# Designing a nanobody against an FCP1 homology domain: a step-by-step review

The target is an FCP1 homology domain-containing protein from Pseudomonadota; the sequence shown may be one domain of it. Every structure and every change in binding described here is computed, and nothing has been measured.

Target sequence: MTLALDLEGTLISTAHSQIPRPGLRHFLTLCEALFPRIVIFTAVQEPTFRPIAKLLVADGFAPAWFADIEYVEWQGVIKDLRFIPNASVSEIVLVDDFEPFVHKEQKTQWVSIANFDPPYAGDNEFERVLKRLEHYVFADN

Starting nanobody, numbered like the target straight along the chain: EVQLVESGGGLVQAGESLRLSCAASGSGLSLKYSGWYRQPPGKQREGVAAINIFDDTLYAESVKGRFAISKANAKNTVYLQMNSLRPEDTAVYYCKVKAFGRFYWGQGTQVTVSS

Here is the predicted structure of the unmutated complex.
């Protein structure tokens, strides 16, 4: 079981503004408790992503492991889950806000989340997504 | 290394109760996820109940209102209270826990409910 997390519009606002989504630390803590492997699957290049992750950790918005989260190397305009090494597509759950990135034959592996945009303070999407992820792990027997 | 020991199974009459325990042992152990699964005779193993580190619970529809999962963190033990047992609850019950970044399964305990 592998959890793949988008960055922009999912965990934070953008790579430029870097506003953490409400409940980010709690969400990531539960994700670690639920999944043996968690990867970041983002259009943001790794040299830009790593400083952002370190700041989120340093400011207390993410658990320490997030700074060293596995980064998926990929290319193109579709987040094909086959880019994730050492996992079959059926063993991967993708959390992403942007449907056009989702491979049309892999939509059963997609957990949608509303885009994180202004006004930021009223957002509670992580609660709904966590319930979906808990059901996924519970069904894995 | 994590060792899991389920106990509390047995033979009971329909309508009776049982309480299952799953004791986890290991140095520095912290249970990140705990769940109960069951395998009915001739069927695939299925989820019964789960509890996370924030004490949020999840149940299969077939057991809601009858079964209750709980844990004692100081003892690294997870429990399943099974009330109003039915013959359809007959199965081998397994605990599943996450610790040290990995999932572990118990050996199973038999629950048999006679009508």
């Amino acid at each position: 079981m592998t959890l793949a997390l988008d960055l922009e519009g999912t965990l934070i606002s953008t790579a430029h503004s870097q506003i953490p989504r409400p409940g980010l630390r709690h969400f990531l803590t539960l994700c670690e408790a639920l999944f043996p492997r968690i990867v970041i699957f983002t259009a943001v290049q790794e040299p830009t992503f790593r400083p952002i992750a370190k700041l989120l950790v340093a400011d207390g918005f993410a658990p320490a492991w997030f700074a060293d989260i596995e980064y998926v190397e990929w290319q193109g305009v579709i987040k094909d889950l086959r880019f994730i090494p050492n996992a079959s597509v059926s063993e991967i759950v993708l959390v992403d806000d942007f449907e056009p990135f989702v491979h049309k034959e892999q939509k059963t592996q997609w957990v949608s989340i509303a885009n994180f945009d202004p006004p930021y303070a009223g957002d509670n999407e992580f609660e709904r997504v966590l319930k979906r992820l808990e059901h996924y792990v519970f069904a894995d027997n | 290394e994590v060792q899991l020991v389920e106990s509390g199974g047995g033979l009971v009459q329909a309508g009776e109760s049982l309480r299952l325990s799953c004791a986890a042992s290991g140095s520095g152990l912290s249970l990140k996820y705990s769940g109960w699964y069951r395998q009915p005779p001739g069927k695939q193993r299925e989820g019964v109940a789960a509890i996370n580190i924030f004490d949020d619970t999840l149940y299969a529809e077939s057991v809601k209102g009858r079964f209750a999962i709980s844990k004692a963190n100081a003892k690294n033990t997870v429990y399943l209270q099974m009330n109003s047992l039915r013959p359809e609850d007959t199965a081998v019950y397994y605990c599943k826990v996450k610790a040290f970044g990995r999932f572990y399964w118990g050996q199973g305990t038999q629950v048999t409910v006679s009508s």

## Step 1: N52I + L58I

Both mutations sit in the nanobody's CDR2. In the starting design, Asn52 rests on the target's Leu30 and hydrogen-bonds to its Glu134, while Leu58 lies against the target's His135 and Phe138.

Judged against the starting design, the N52I + L58I variant's predicted hold on the target is firmer, so it becomes the template. Ile52 now touches the target's Leu30, Leu34 and Glu134, and Ile58 touches Glu134 and Phe138. The hydrogen bond to Glu134 is gone, as is one from binder Tyr37 to the backbone of Phe138. A likely reason for the gain is that a greasy side chain at 52 suits the two target leucines better than a polar one. The mutations arrive together, so their shares cannot be separated.

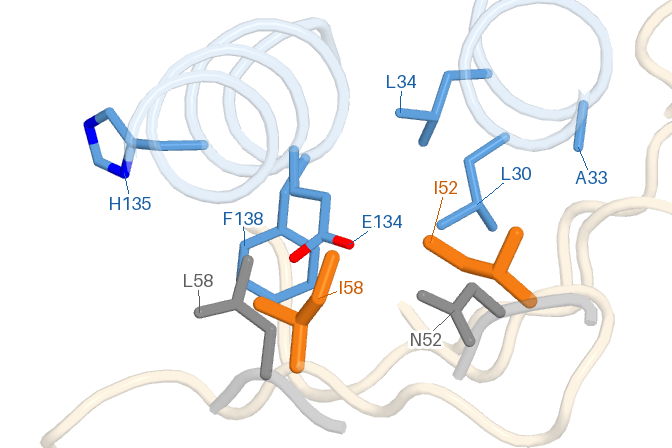
Close-up of N52I + L58I, with the old side chains in gray, the new ones in orange and target residues including Leu30, Leu34, Glu134 and Phe138 in blue. Here and below, any dashes link polar atoms that lie close in one sampled model; only those that persist from model to model count as bonds in the text.

## Step 2: A50W

Ala50, at the start of CDR2, is a small residue lying against the target's Phe138. The mutation puts the largest natural side chain in its place.

Regarding the target, the A50W variant is predicted to be a far worse binder than the template, which stays as it was. The model finds no placement of the complex it can trust, so there are no new contacts to describe. Size is the probable problem: tryptophan could stack on a phenylalanine in principle, but the space beside Phe138 seems to have been filled already by a methyl group.

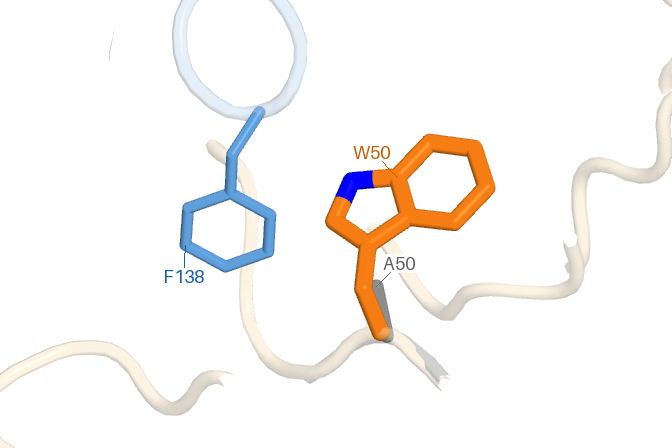
Close-up of A50W, laid onto the earlier design's pose, with the target's Phe138.

## Step 3: Y33G + I58K

Tyr33, in CDR1, packs against the target's Leu34. Ile58, in CDR2, covers Glu134 and Phe138. One mutation removes a side chain altogether, and the other swaps a greasy one for a positive charge.

As far as binding the target goes, Y33G + I58K is predicted to be strongly detrimental, and the template is kept. No reliable pose emerges. Glycine cannot replace the tyrosine's contact with Leu34, which may be part of the cause. Lysine at 58 could have attracted the target's Glu134, yet any such benefit does not rescue the pair. Which mutation does more harm is left open.

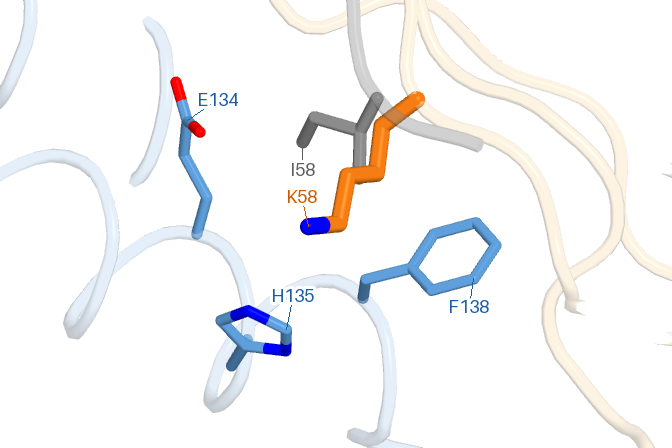
Close-up of I58K, with the target's Glu134, His135 and Phe138.

## Step 4: I58M

Position 58 is changed again, this time alone. The template's Ile58 touches the target's Glu134 and Phe138; methionine is also greasy, but longer and more flexible.

The predicted effect of I58M on binding is neutral, and the template keeps its isoleucine. Met58 holds both contacts and adds His135. Elsewhere, the side chain of binder Tyr37 regains its hydrogen bond to the backbone of Phe138, and binder Ile53 reaches the target's Leu30. These extra contacts bring no predicted gain, a reminder that a longer contact list is not the same as tighter binding. The likely lesson is that this spot accepts more than one flexible, uncharged side chain.

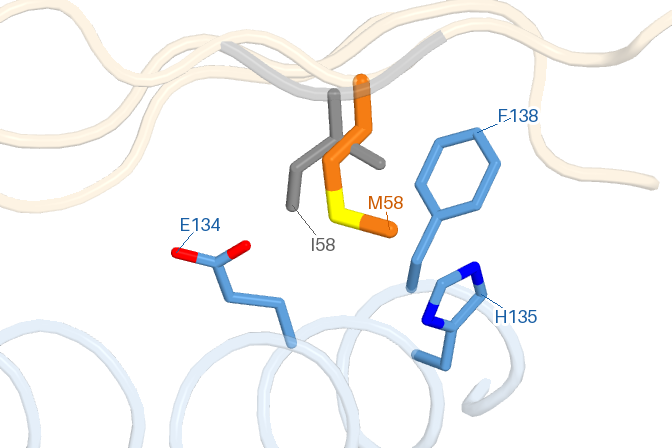
Close-up of I58M, with the target's Glu134, His135 and Phe138.

## Step 5: I58F + Y59F

Here an aromatic ring replaces Ile58 over the target's Glu134 and Phe138. Next to it, Tyr59, which only grazes Phe138, loses its hydroxyl group.

According to the structural model, I58F + Y59F sharply decreases binding to the target, and the template does not change. The predicted pose is too uncertain to read contacts from. One plausible reason is that a stiff, bulky ring at 58 fits less well than isoleucine or methionine, but the change at Tyr59 has not been tested separately and may contribute.

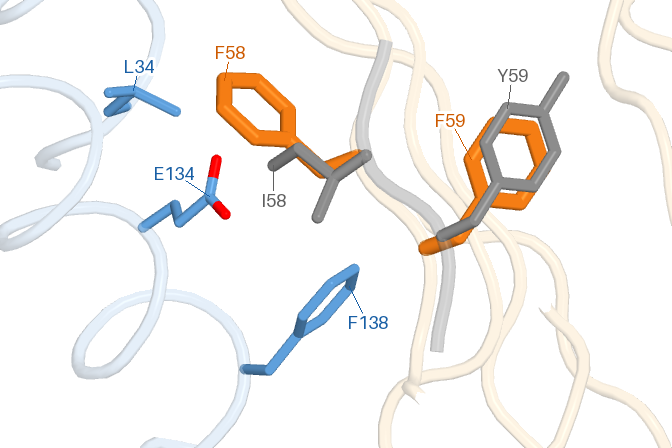
Close-up of I58F + Y59F, with the target's Leu34, Glu134 and Phe138.

## Step 6: Y33R + I58L

Tyr33, which packs on the target's Leu34, becomes a long, positively charged arginine. Ile58 returns to the leucine of the starting design.

Predicted binding with Y33R + I58L worsens badly, so neither mutation is carried forward. Again the model commits to no pose. Leucine at 58 was compatible with a modelled complex at the start, which makes the arginine the likelier culprit: a charged group is poorly matched to a greasy leucine. That remains an inference, because the two mutations were made together.

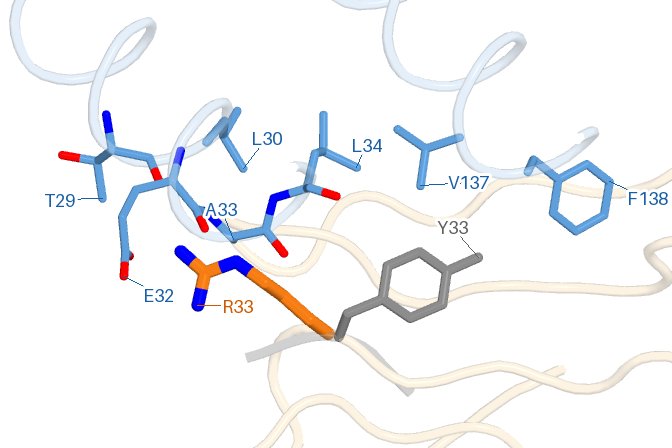
Close-up of Y33R, laid onto the earlier design's pose, with target residues including Leu34, Val137 and Phe138.

## Step 7: G101K

Gly101 lies in CDR3, at the margin of the interface, with only slight contact with the target's Pro36. The mutation gives it a long, positively charged side chain.

Judged against the template, the G101K variant's predicted hold on the target is firmer, and it becomes the new template. Lys101 itself still makes only slight contact with Pro36. The changes lie elsewhere: the Tyr37 side chain hydrogen-bonds to the backbone of Phe138, Ile53 reaches Leu30, and Asp56 lies against Glu134, while the Lys98 side chain loses its hydrogen bond to the backbone of Phe35. The first two gains also appeared with I58M, without any predicted benefit, so the contacts do not explain this improvement.

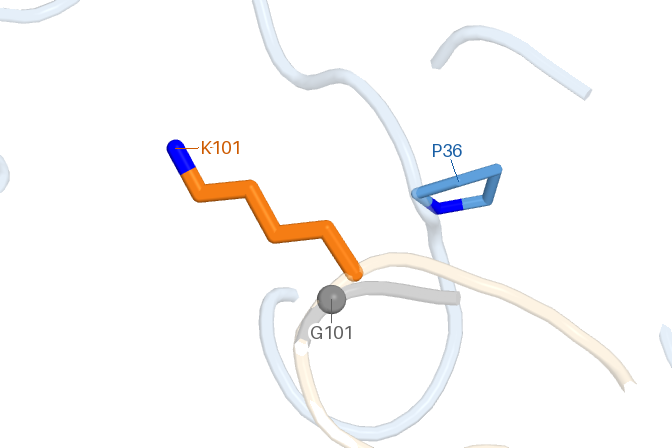
Close-up of G101K, with the target's Pro36.

## Step 8: K98M

Lys98, in CDR3, lies across the target's Ala33, Leu34 and Phe35, and its side chain hydrogen-bonds to the backbone of Glu32. Methionine has similar length but no charge.

Regarding the target, the K98M variant is predicted to be a better binder than the template, and it takes over that role. Met98 keeps all three packing contacts and gives up the hydrogen bond. Nearby, Lys101 now packs on Pro36, Phe103 on Val137 and Trp105 on Asn141. The probable reason is that an uncharged, flexible side chain is better suited to a mostly greasy surface, where a lysine must give up some of its contact with water.

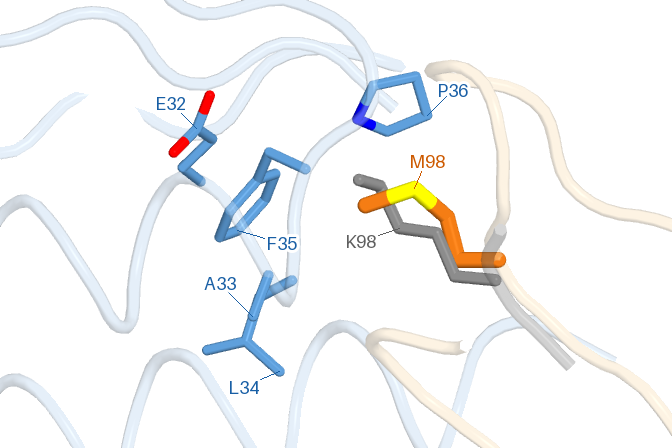
Close-up of K98M, with target residues including Ala33, Leu34 and Phe35.

## Step 9: I52E

Ile52, in CDR2, packs on the target's Leu34 and Glu134. The mutation replaces it with a negatively charged glutamate.

As far as binding the target goes, I52E is predicted to be strongly detrimental, and the template retains Ile52. No dependable pose is found. The chemistry offers a simple explanation: the new charge would sit close to the target's Glu134, which carries the same charge, and beside a leucine that offers it nothing.

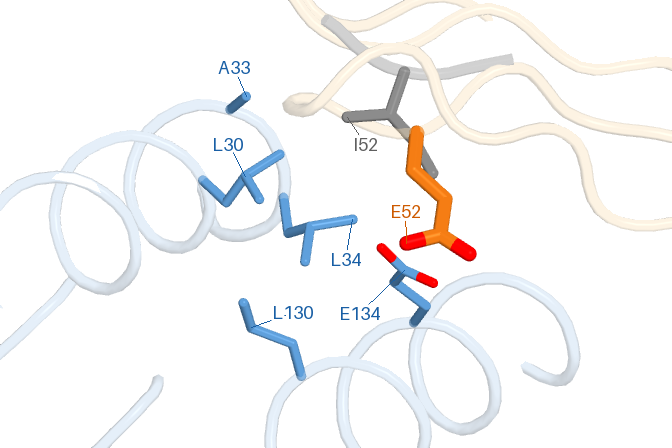
Close-up of I52E, laid onto the earlier design's pose, with target residues including Leu30, Leu34 and Glu134.

## Step 10: R102I

Arg102 is a CDR3 neighbor of Lys101 and has only a marginal contact with the target's Pro36. Isoleucine removes its charge and shortens it.

The predicted effect of R102I on binding is neutral, and the template stays in place. Ile102 has no lasting contact with the target. That fits a side chain that was contributing little to begin with.

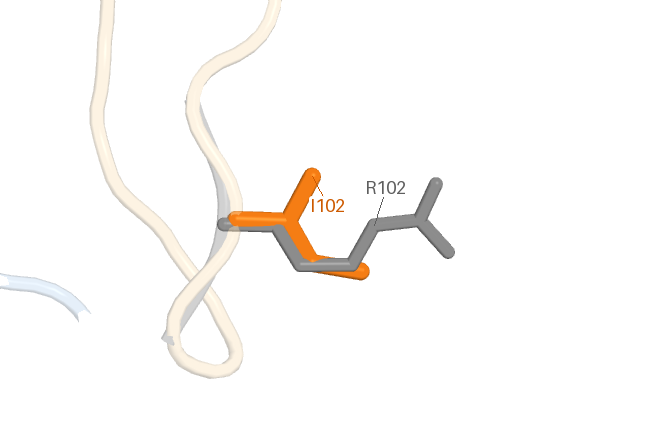
Close-up of R102I, with no target residue close enough to be drawn.

## Step 11: A50W + F54K

Tryptophan is tried again at Ala50, beside the target's Phe138. With it, Phe54 becomes lysine; this CDR2 phenylalanine packs on the target's His26, Thr29 and Leu30.

According to the structural model, A50W + F54K greatly decreases binding to the target, and the template is unchanged. The pose cannot be trusted. A50W alone had already given a large predicted loss in an earlier template, so this result says little about F54K. Losing an aromatic ring from that contact would be expected to hurt, but the pair does not show it.

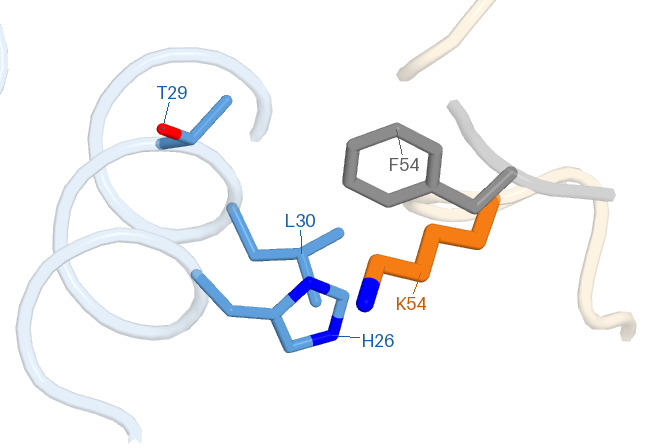
Close-up of F54K, laid onto the earlier design's pose, with the target's His26, Thr29 and Leu30.

## Step 12: K32V

Lys32, in CDR1, lies against the target's Ala33. Valine is shorter and uncharged.

Predicted binding with K32V worsens severely, so Lys32 stays. Val32 still touches Ala33, but other contacts disappear: Ile53 with Thr29, Met98 with Ala33, and the salt bridge between binder Lys96 and the target's Asp140. Perhaps the lysine's length or charge helps to hold the surrounding arrangement, but the contacts at position 32 itself do not account for so large a loss.

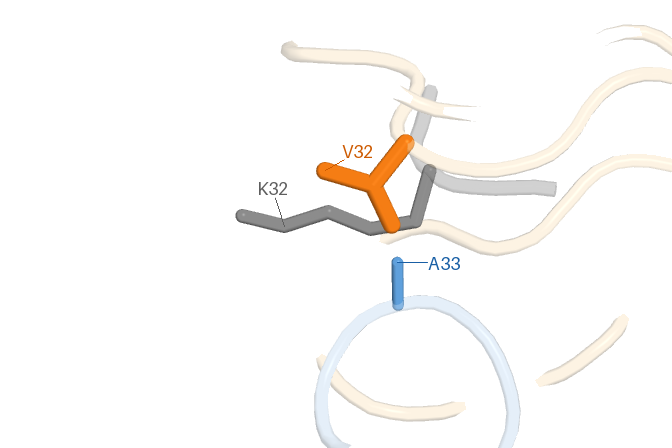
Close-up of K32V, with the target's Ala33.

## Step 13: Y33K

Tyr33 is now changed on its own. In the current template it packs on the target's Val137, and lysine replaces its ring with a flexible, charged chain.

Judged against the template, the Y33K variant's predicted hold on the target is far looser, and the tyrosine is retained. No firm pose results. With no second mutation to share the blame, the loss belongs to this position. A charged chain is probably a poor substitute for an aromatic ring against a greasy valine.

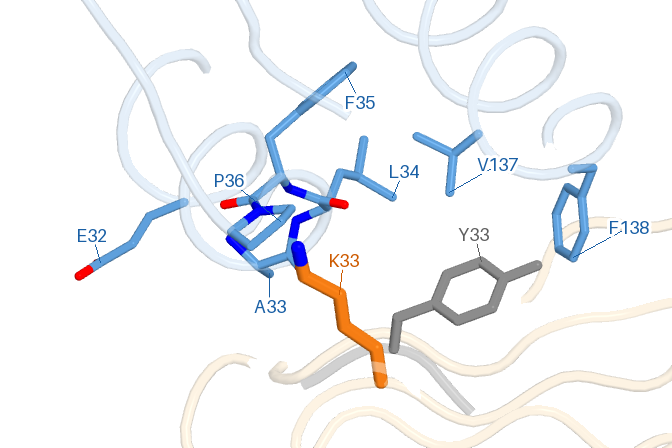
Close-up of Y33K, with target residues including Leu34, Val137 and Phe138.

## Step 14: Y33L + M98R

Tyr33, on the target's Val137, becomes leucine, which is greasy but has no ring. Met98, on Ala33, Leu34 and Phe35, becomes arginine.

Regarding the target, the Y33L + M98R variant is predicted to be a far worse binder than the template, which remains in use. The model settles on no credible arrangement. Both losses are plausible: leucine lacks the tyrosine's ring, and arginine brings a bulky charge to a greasy patch. Lysine was workable at 98 in earlier templates, so positive charge alone may not be the whole story.

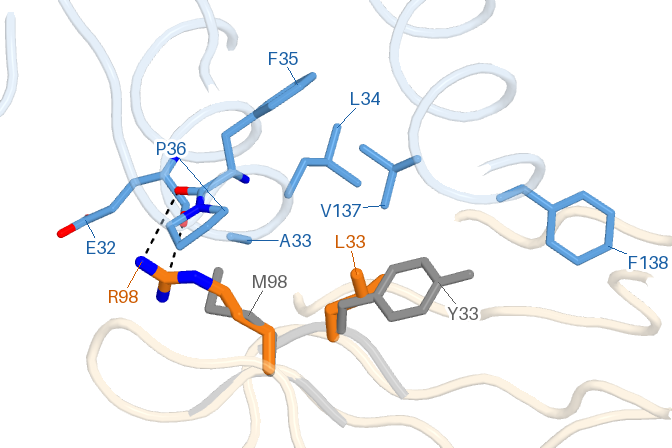
Close-up of Y33L + M98R, with target residues including Leu34, Phe35 and Val137.

## Step 15: K32I + I58E

Lys32, against the target's Ala33, becomes isoleucine. Ile58, against Glu134 and Phe138, becomes glutamate.

As far as binding the target goes, K32I + I58E is predicted to be strongly detrimental, and the template stands. There is no trustworthy pose. Glutamate at 58 would face the like-charged Glu134, a likely source of trouble, while K32I again removes the lysine that K32V showed to matter. The pair does not reveal which counts for more.

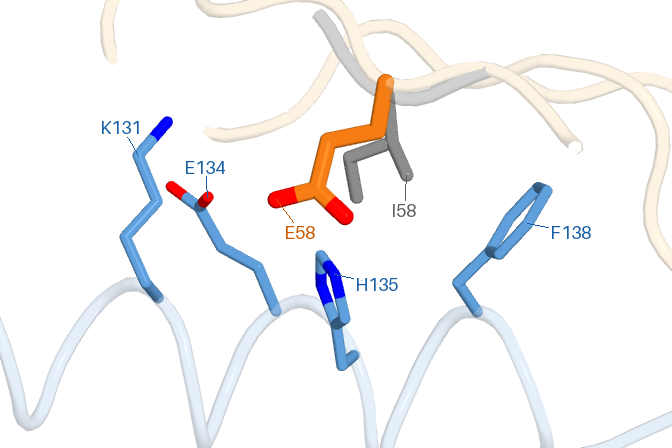
Close-up of I58E, laid onto the earlier design's pose, with target residues including Glu134, His135 and Phe138.

## The final design

The best design is the template from step 8, carrying N52I, L58I, G101K and K98M. Its predicted binding is far better than that of the starting design, and its modelled interface is confident.

Final nanobody: EVQLVESGGGLVQAGESLRLSCAASGSGLSLKYSGWYRQPPGKQREGVAAIIIFDDTIYAESVKGRFAISKANAKNTVYLQMNSLRPEDTAVYYCKVMAFKRFYWGQGTQVTVSS

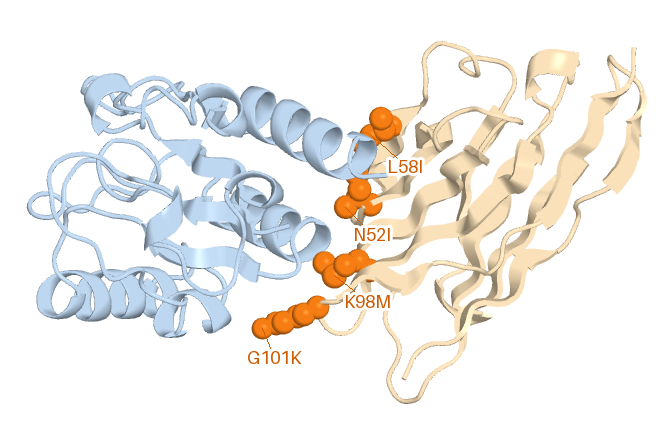
The whole final complex, with the target in pale blue, the binder in pale orange and the side chains that differ from the start as orange spheres.

## What this target wants from a binder

The predictions favor a largely greasy CDR2 and CDR3 surface laid over the target's Leu30, Ala33, Leu34, Phe35, Val137 and Phe138. At position 52, they favor isoleucine and argue clearly against glutamate, which would sit near Glu134. At 58, isoleucine and methionine look equally good; phenylalanine, lysine and glutamate appear only in failed pairs, so they are suspect rather than excluded. At 98, methionine is preferred to lysine, and arginine is doubtful.

Position 33 calls for tyrosine: lysine fails alone, and glycine, arginine and leucine fail in company. Position 50 should stay small, since tryptophan fails even by itself. Lys32 is worth keeping, although its contacts do not fully show why. Phe54 covers His26, Thr29 and Leu30 and is best left alone, though no mutation has tested it in isolation.

At the edge, lysine at 101 is favored for reasons the contacts leave unclear, and 102 tolerates change. Polar contacts at the target's C-terminal end, from Tyr37, Arg45 and Lys96 to Phe138, Asp140 and Asn141, complete the modelled interface and are sensible to preserve, though none of these three residues was itself mutated.